# Side-chain swaps in a nanobody against a LytTR family protein

The target was a LytTR family DNA-binding domain-containing protein from Burkholderiales.

Target sequence: MPAHLVIADRDQTHVVRCADIEWLEAADNYVNIHLPGRSLLMRRTLAALLKDLGPAMVRTHRGAAVALGAVVAVRARAKGDATVILRSGAEVPCSRQHRAALIQSLQS

Starting nanobody, numbered sequentially: QVQLVESGGGLVQPGGRLRLSCAASGFIFSRFVMQWYRQSPGTERELVAAILPGNIEPDYGDSVKGRFTISRDNAKTTVYLEMNSLKPEDTATYYCSASRLGSSYWGRGTQVTVSS

Structure prediction before any mutation:
């Protein structure tokens, strides 16, 4: 897992500490990278970014993944879905298809 | 109902300017990444610009950098595209898009034609 992501823009380069990433959100051709107090857009698929970041990040939804170190609770919802509560207070959806893998990752 | 309604398109001469607007309703606007795409007949949709909630960190397609500016007004639930120094190559249908959690909503588009 890299220590940093580098997001090059024509006018500036953003350097993101991978340990600061709280959660990731797919937004069409972008991933919205959620950090403490801010966000950044990266032109990448969620799947490709997760491969780069490795097992510290776990997919919870077709459009979302969370940093395991940021999770404080997993609250059950209807039909087997869940809500992941992060240390910042953010609430991220977890679909039933991803819930078991999320819980297993949290237990390791 | 989610709605995205583009406006402000039209016919303009090369070197001209236009401002597109996209009025949004039916979702929590401040949580969505807003985008402009364009498409000419026979081509794939091309990213023009994207903007995070809070009017920070806009991104632009290479062909429009320095000429186009995306902005958003969360109080009016509206995203804008200011287009300067327009070229015939900018002729396309321009679409507004809103994205969150892997889902995208699209407007019907507004036509921009740049011609002498």
């Amino acid at each position: 897992m890299p220590a940093h992501l580098v997001i090059a823009d024509r006018d500036q380069t953003h350097v993101v500490r991978c340990a600061d990433i709280e959660w990731l959100e797919a937004a069409d051709n972008y991933v919205n990278i959620h950090l403490p107090g801010r966000s950044l857009l990266m032109r990448r698929t969620l799947a490709a970014l997760l491969k780069d970041l490795g097992p510290a990040m776990v997919r919870t939804h077709r459009g979302a993944a969370v940093a395991l170190g940021a999770v404080v609770a997993v609250r059950a919802r209807a039909k087997g879905d869940a809500t992941v509560i992060l240390r910042s207070g953010a609430e991220v959806p977890c679909s039933r298809q991803h819930r078991a893998a999320l819980i297993q990752s949290l237990q390791s | 109902q989610v709605q995205l309604v583009e406006s402000g398109g039209g016919l303009v001469q090369p070197g001209g300017r236009l401002r597109l607007s996209c009025a949004a309703s039916g979702f929590i606007f401040s949580r969505f990444v807003m985008q402009w795409y364009r498409q000419s007949p026979g081509t794939e949709r091309e990213l023009v610009a994207a903007i995070l909630p809070g009017n920070i960190e806009p991104d632009y397609g290479d062909s429009v950098k320095g000429r186009f500016t995306i902005s958003r007004d969360n109080a009016k639930t509206t995203v804008y595209l200011e287009m300067n120094s327009l070229k015939p190559e900018d002729t396309a249908t321009y679409y507004c898009s809103a994205s969150r959690l892997g889902s995208s909503y699209w407007g019907r588009g507004t036509q921009v034609t740049v011609s002498s």

All structures and binding effects were computational predictions, with no experimental measurements.

## CDR2 and CDR3 anchor points

Carrying Ala50 to Gly, Leu52 to Asp and Gly102 to Phe, the binder was predicted to interact with the target far more weakly than the starting design, the initial running best. It could not be placed confidently. Ala50 had rested against target Tyr30, Leu52 against target Ser39, Leu40 and Leu41, and the Gly102 backbone had hydrogen-bonded to target Ala26 and Arg62. Lost packing or crowding could have been responsible.

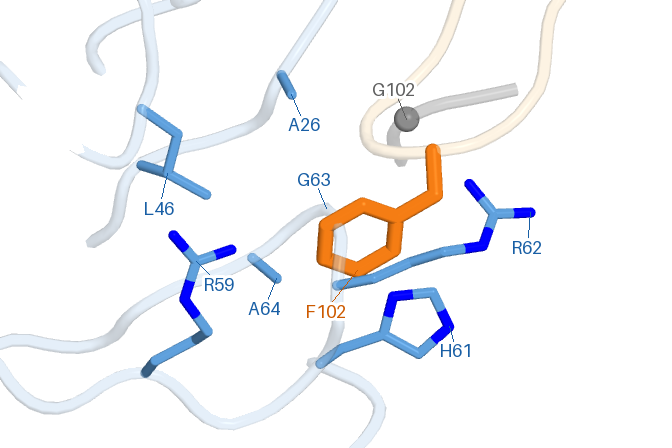
Gly102 to Phe, overlaid on the earlier pose near target Ala26 and Arg62, with the old side chain gray, the new one orange and target residues blue. Throughout, dashed lines are the polar contacts of just the one model drawn; some don't hold up in repeat predictions, and the text doesn't count them.

The next variant combined Leu101 to Gly, Gly102 to Glu and Ser103 to Tyr. The predicted call was sharply reduced binding, with no reliable pose. Leu101 had packed against target Trp23, Glu25 and Pro93, which glycine has no side chain to do, and Ser103 had hydrogen-bonded to target Arg62.

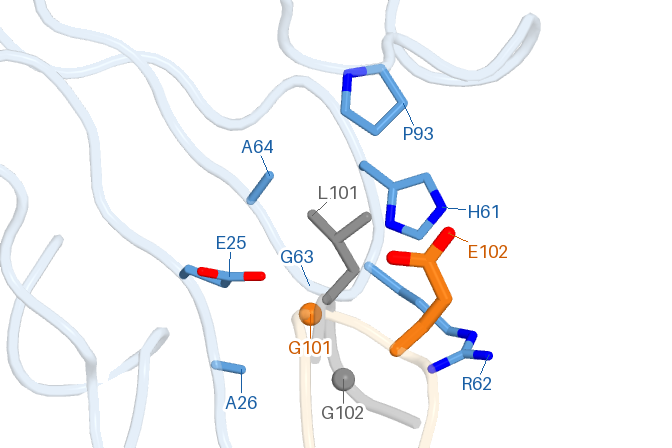
Leu101 to Gly and Gly102 to Glu, overlaid on the earlier pose near target Glu25, Arg62 and Pro93.

Gln35 to Lys, Glu57 to Asn and Gly102 to Val were expected to leave affinity about intact. Lys35 turned a marginal contact into a salt bridge with target Asp28, and Asn57 exchanged a hydrogen bond to target His14 for one to the target's Leu41 backbone. Val102 packed against target His61 and Arg62 but lacked glycine's backbone bonds, so gains and losses may have cancelled. The swaps were not kept.

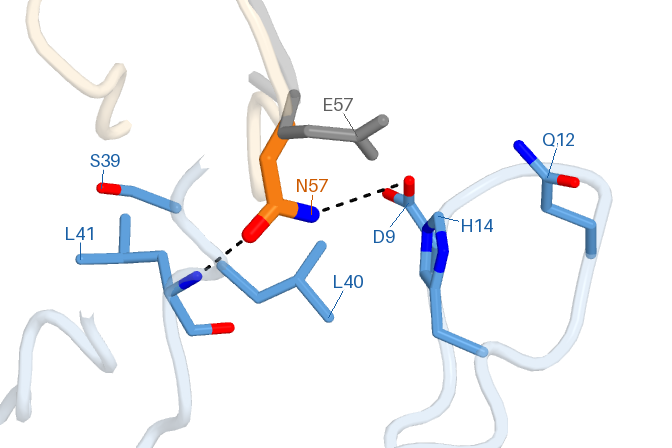
Glu57 to Asn beside target His14, Leu40 and Leu41.

In comparison to the running best, the binder with Leu101 to Ile, Gly102 to Leu and Ser103 to His showed a large predicted loss of affinity. Its placement was uncertain. Although isoleucine is also hydrophobic, its branching near the backbone, or the two bulkier neighbours, may have disturbed the loop's hydrogen bonds to target Glu25 and Ala26.

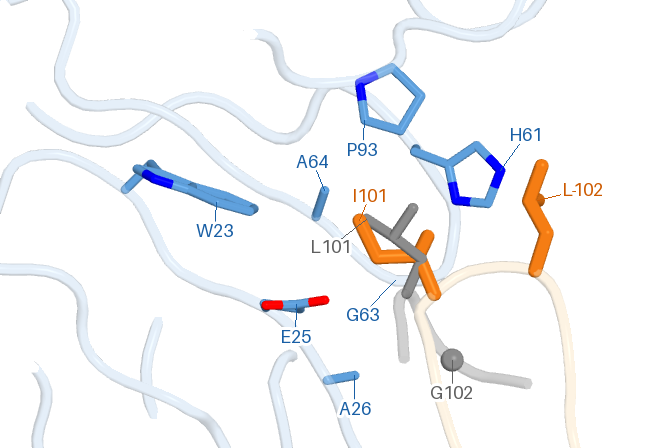
Leu101 to Ile and Gly102 to Leu near target Trp23, Ala26 and Pro93.

The variant with Asp59 to Lys, Ser99 to Val and Ser104 to Asp gave a steep predicted affinity loss and no dependable pose. Asp59 had formed a salt bridge with target Arg43 and a hydrogen bond with target Tyr30. Lysine there would face a like charge, as might Asp104 near target Asp28.

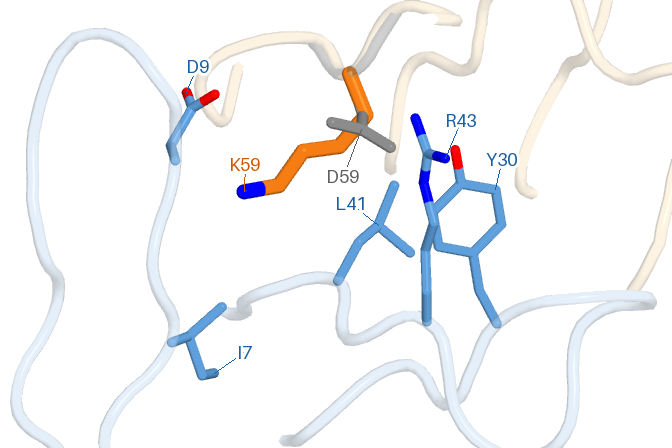
Asp59 to Lys, overlaid on the earlier pose near target Tyr30 and Arg43.

Carrying Leu52 to Glu, Leu101 to Lys and Gly102 to Glu, the binder formed a far weaker modelled interaction than the running best. No convincing pose emerged. Both leucines had packed against partly nonpolar surfaces, around target Leu41 and Trp23 respectively, where burying a charge would probably be costly.

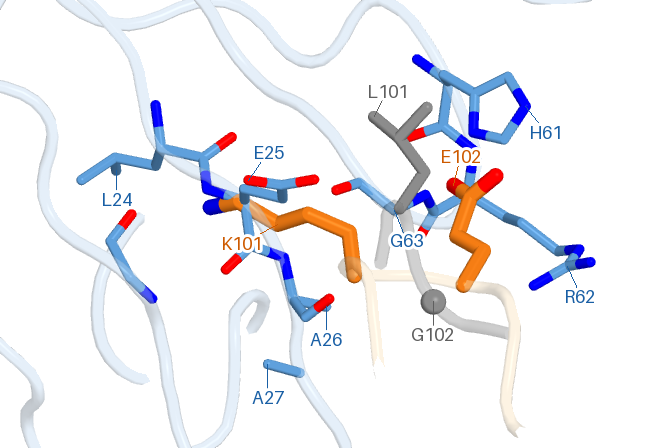
Leu101 to Lys and Gly102 to Glu, overlaid on the earlier pose near target Glu25, Ala26 and Arg62.

## The target strand from Ser39 to Arg43 and the CDR3 contacts

Leu52 to Ser, Ile56 to Val and Ser104 to Thr were examined together. The predicted call was enhanced binding, and this variant became the running best. Ser52 kept only the contact with target Leu41, Val56 and Thr104 merely grazed the target, and binder Val33 gained packing against target Asn32. Smaller CDR2 side chains may have allowed a closer fit, though no swap was isolated.

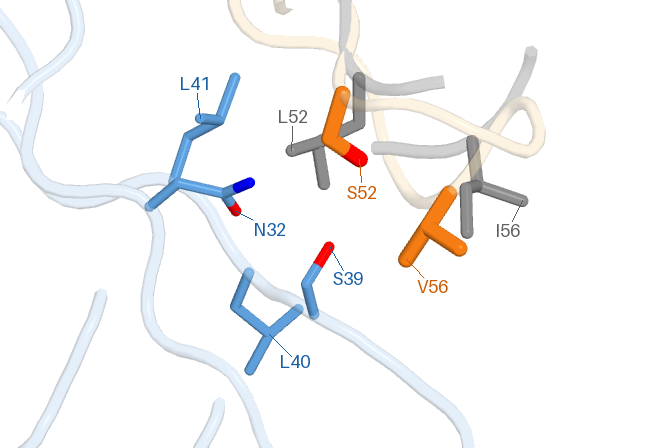
Leu52 to Ser and Ile56 to Val near target Asn32, Ser39, Leu40 and Leu41.

Arg100 to His, Gly102 to Asn and Ser103 to Thr were expected to lower affinity. Asn102 and Thr103 preserved their predecessors' hydrogen bonds, but the Arg100 salt bridge to target Glu25 became a hydrogen bond. Histidine is mostly uncharged at neutral pH, so weaker attraction was a plausible cause.

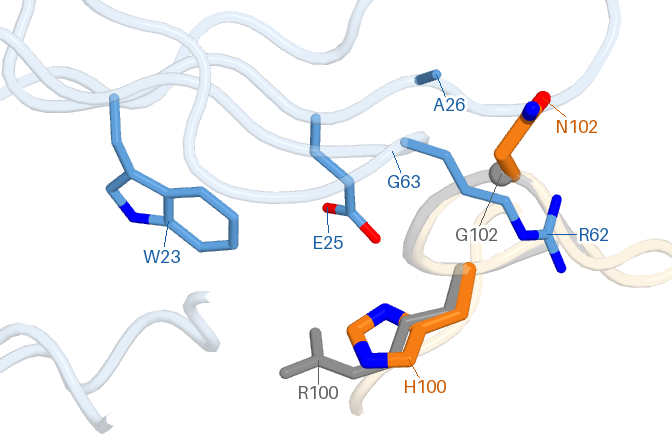
Gly102 to Asn and Arg100 to His near target Glu25, Ala26 and Arg62.

Relative to the running best, the binder with Glu57 to Ser and Pro58 to Thr showed a predicted gain in affinity, and both swaps were carried forward. Glu57 had touched target His14 but lain close to the like charge of target Asp9. Ser57 removed that charge, packed against target Leu40 and Leu41, and hydrogen-bonded to the latter's backbone. Thr58 added a hydrogen bond to target Asp9, where proline had made no lasting contact.

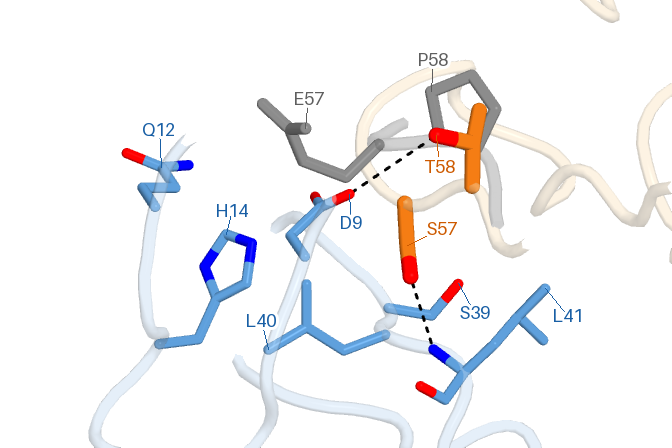
Glu57 to Ser and Pro58 to Thr near target Asp9, His14 and Leu41.

The variant with Pro53 to Ala, Ser99 to Asn and Leu101 to Phe gave a large predicted affinity loss. Phe101 covered the same target residues as leucine but lost the backbone pairing with target Ala26, and the Thr58 bond to target Asp9 disappeared. The larger ring may have shifted the loop, although the other swaps could have contributed.

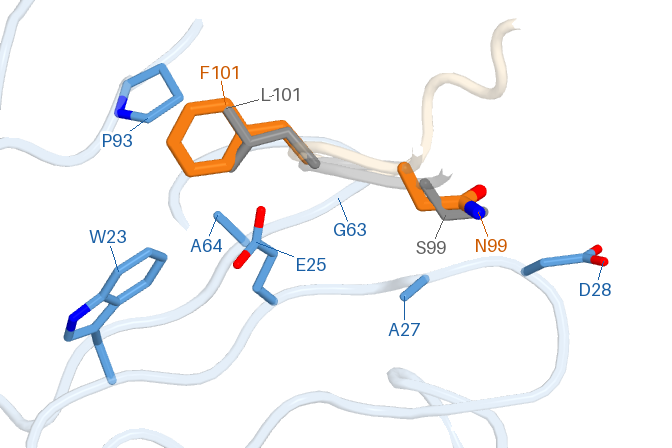
Leu101 to Phe and Ser99 to Asn near target Trp23, Ala27 and Pro93.

With Ser52 to Asn, Asp59 to Asn and Arg100 to Leu, the computed interaction was much weaker than that of the running best. The salt bridges to target Arg43 and Glu25 both vanished, and binder Leu101 lost its hold on target Trp23 and Ala26. New hydrogen bonds from Asn52 to target Ser39 apparently could not compensate.

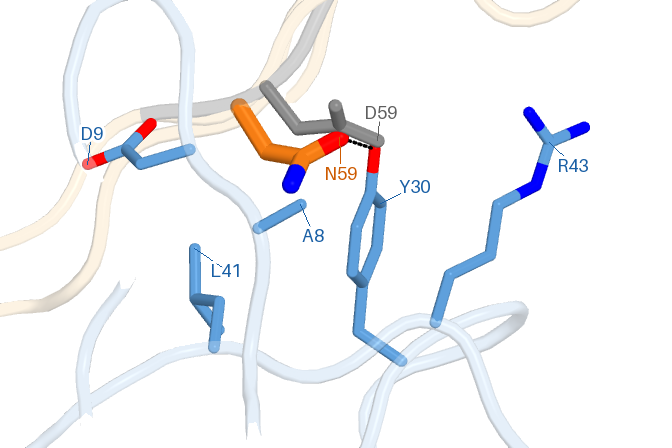
Asp59 to Asn near target Tyr30 and Arg43.

For Ile51 to Ser with Ser52 to Tyr, the predicted call was greatly reduced binding, without a trustworthy pose. Ser52 had sat against target Leu41, where a tyrosine ring may not have fitted. Ile51 had hardly reached the target but might have supported the binder's own fold.

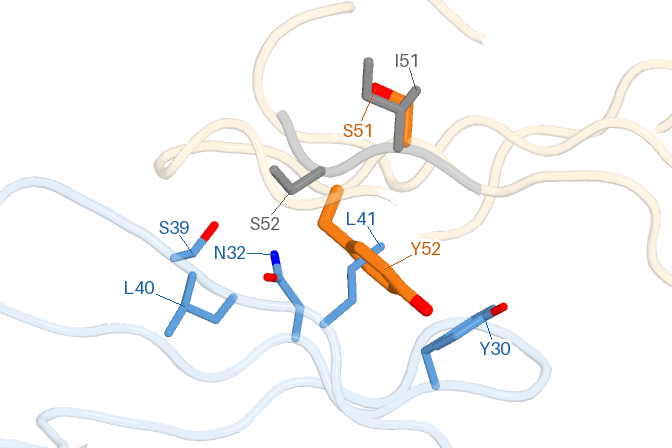
Ser52 to Tyr and Ile51 to Ser, overlaid on the earlier pose near target Asn32 and Leu41.

## The CDR2 tip and the interface rim

Phe32 to Tyr, Gly54 to Asp and Asn55 to Ser were expected to raise affinity, and this variant became the running best. Asp54 accepted a hydrogen bond from the target's Ser39 backbone, where glycine had made no steady contact. Positions 32 and 55 stayed clear of the target, leaving that bond as the most visible explanation, though indirect effects remained possible.

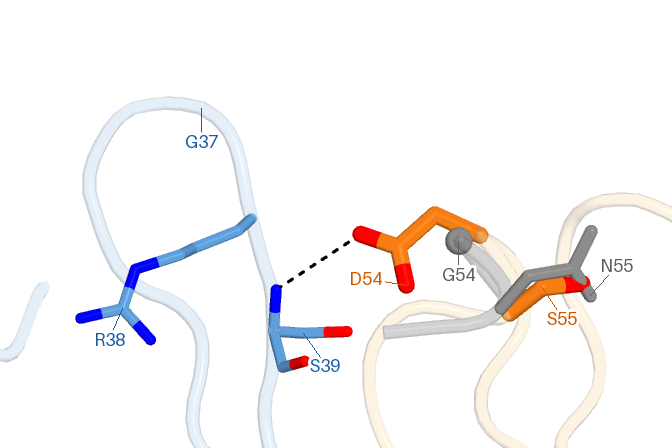
Gly54 to Asp and Asn55 to Ser near target Arg38 and Ser39.

Compared with the running best, the binder carrying Ile51 to Tyr, Val56 to Ser and Ser103 to Gly showed a large predicted loss of affinity. Gly103 gave up the hydrogen bond to target Arg62, while Ser56 and Asp54 gained bonds to target Ser39, and Tyr51 remained peripheral. These contacts did not explain the size of the loss.

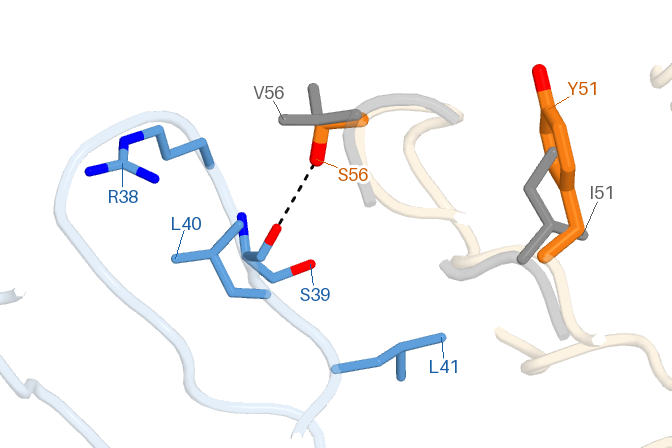
Val56 to Ser and Ile51 to Tyr near target Ser39 and Leu41.

The variant with Ser57 to Ala, Thr58 to Ile and Ser103 to Asn gave a predicted affinity loss. Ala57 still packed against target Leu40 and Leu41 but had no hydroxyl to bond with the target backbone, and binder Leu101 left target Trp23. These losses seemingly outweighed Ile58 reaching target Arg10. Asn103 kept the bond to target Arg62.

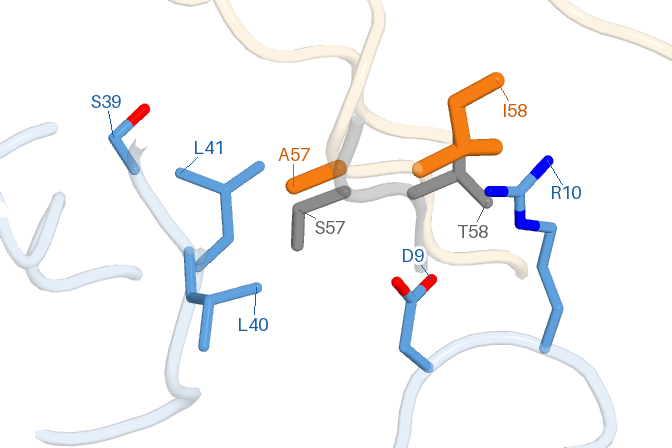
Ser57 to Ala and Thr58 to Ile near target Asp9, Arg10 and Leu41.

Carrying Ser57 to Phe, Ser99 to Asn and Gly102 to Ser, the binder was predicted to bind far more weakly than the running best. Phe57 spread onto target Ile7, Asp9 and His14 but forfeited the bond to the target's Leu41 backbone. CDR3 also lost its hydrogen bonds to target Arg62 and its packing on target Trp23, which broader contact elsewhere apparently did not replace.

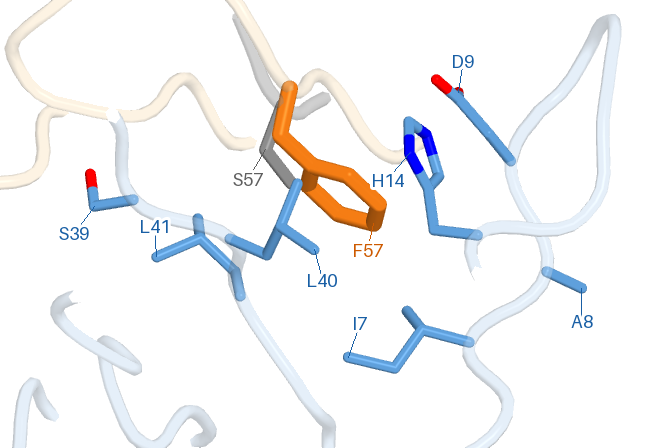
Ser57 to Phe among target Ile7, Asp9, His14 and Leu41.

Val56 to Ile, Ser103 to Lys and Thr104 to Ser came next. The predicted call was essentially unchanged binding, and the running best stood. Positions 56 and 104 remained marginal, and Lys103 lost the hydrogen bond to target Arg62, suggesting that this bond was dispensable.

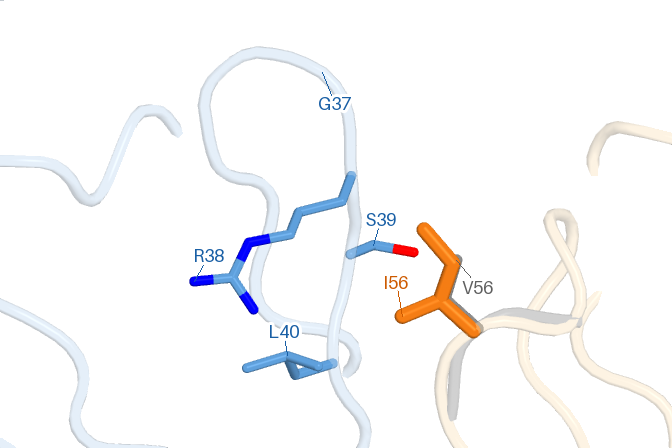
Val56 to Ile near target Arg38, Ser39 and Leu40.

Arg31 to Leu and Ser103 to Glu were expected to leave affinity roughly intact, and were not retained. Position 31 had no steady contact before or after. Glu103 replaced the hydrogen bond to target Arg62 with a salt bridge, which may have been too exposed to water to add much.

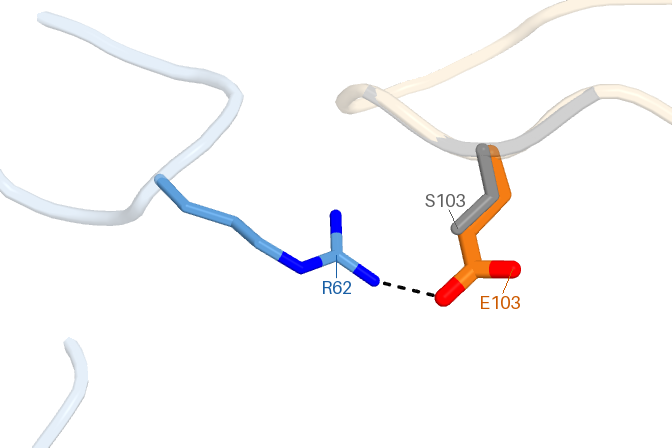
Ser103 to Glu beside target Arg62.

In comparison to the running best, the binder with Asp54 to Lys, Ser57 to Asn and Thr104 to Ile showed little predicted change in affinity and was not adopted. Lys54 lost the bond to target Ser39, while Asn57 kept the bond to the target's Leu41 backbone and reached target His14. Added packing, including Ile104 against target Asp28, may have offset the loss.

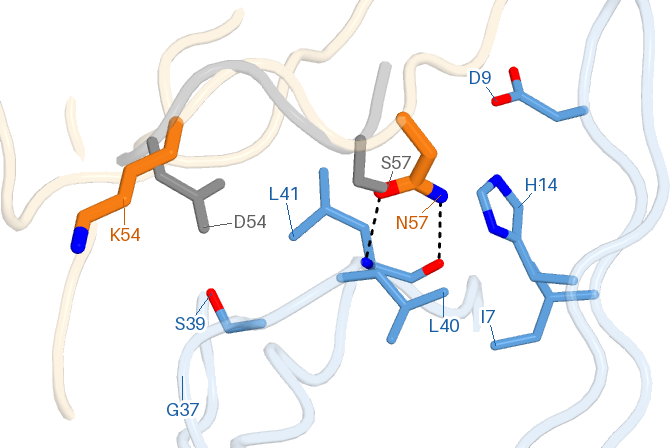
Ser57 to Asn and Asp54 to Lys near target His14, Ser39 and Leu41.

## The whole interface

The best design carried Phe32 to Tyr, Leu52 to Ser, Gly54 to Asp, Asn55 to Ser, Ile56 to Val, Glu57 to Ser, Pro58 to Thr and Ser104 to Thr. It was predicted to bind far better than the start, with a confidently modelled interface.

Best sequence: QVQLVESGGGLVQPGGRLRLSCAASGFIFSRYVMQWYRQSPGTERELVAAISPDSVSTDYGDSVKGRFTISRDNAKTTVYLEMNSLKPEDTATYYCSASRLGSTYWGRGTQVTVSS

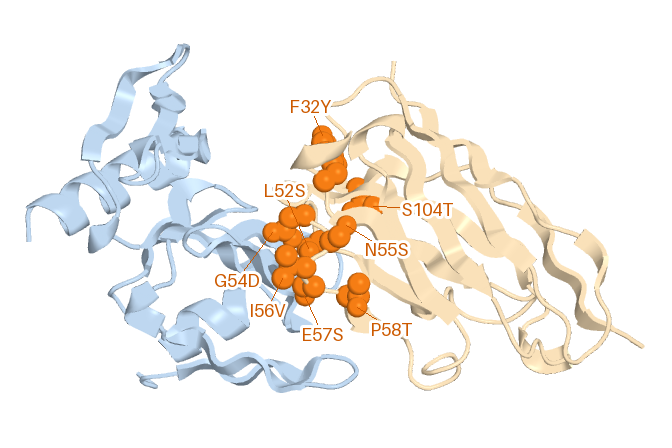
The whole complex, with the target pale blue, the binder pale orange and side chains that differ from the start as orange spheres.

Because swaps came in groups, single-position preferences remained inferences. In CDR3, the predictions favored leucine at 101 against target Trp23 and Pro93, with the backbones of Leu101 and Gly102 paired to target Ala26. They also favored two salt bridges, from binder Arg100 to target Glu25 and from binder Asp59 to target Arg43. Binder Val33, Tyr37, Leu47 and Ala50 completed the interface around target Ala27 to Tyr30.

Along target Ser39 to Leu41, the predictions favored compact polar side chains: serine at binder position 52, and serine or asparagine at 57 to bond with the target backbone. Asp54 added a further bond but appeared replaceable, and position 103 tolerated either charge. They disfavored variants that removed the salt bridges, replaced Ile51, Ser99 or Leu101, or put bulk or charge at 52 or an aromatic ring at 57.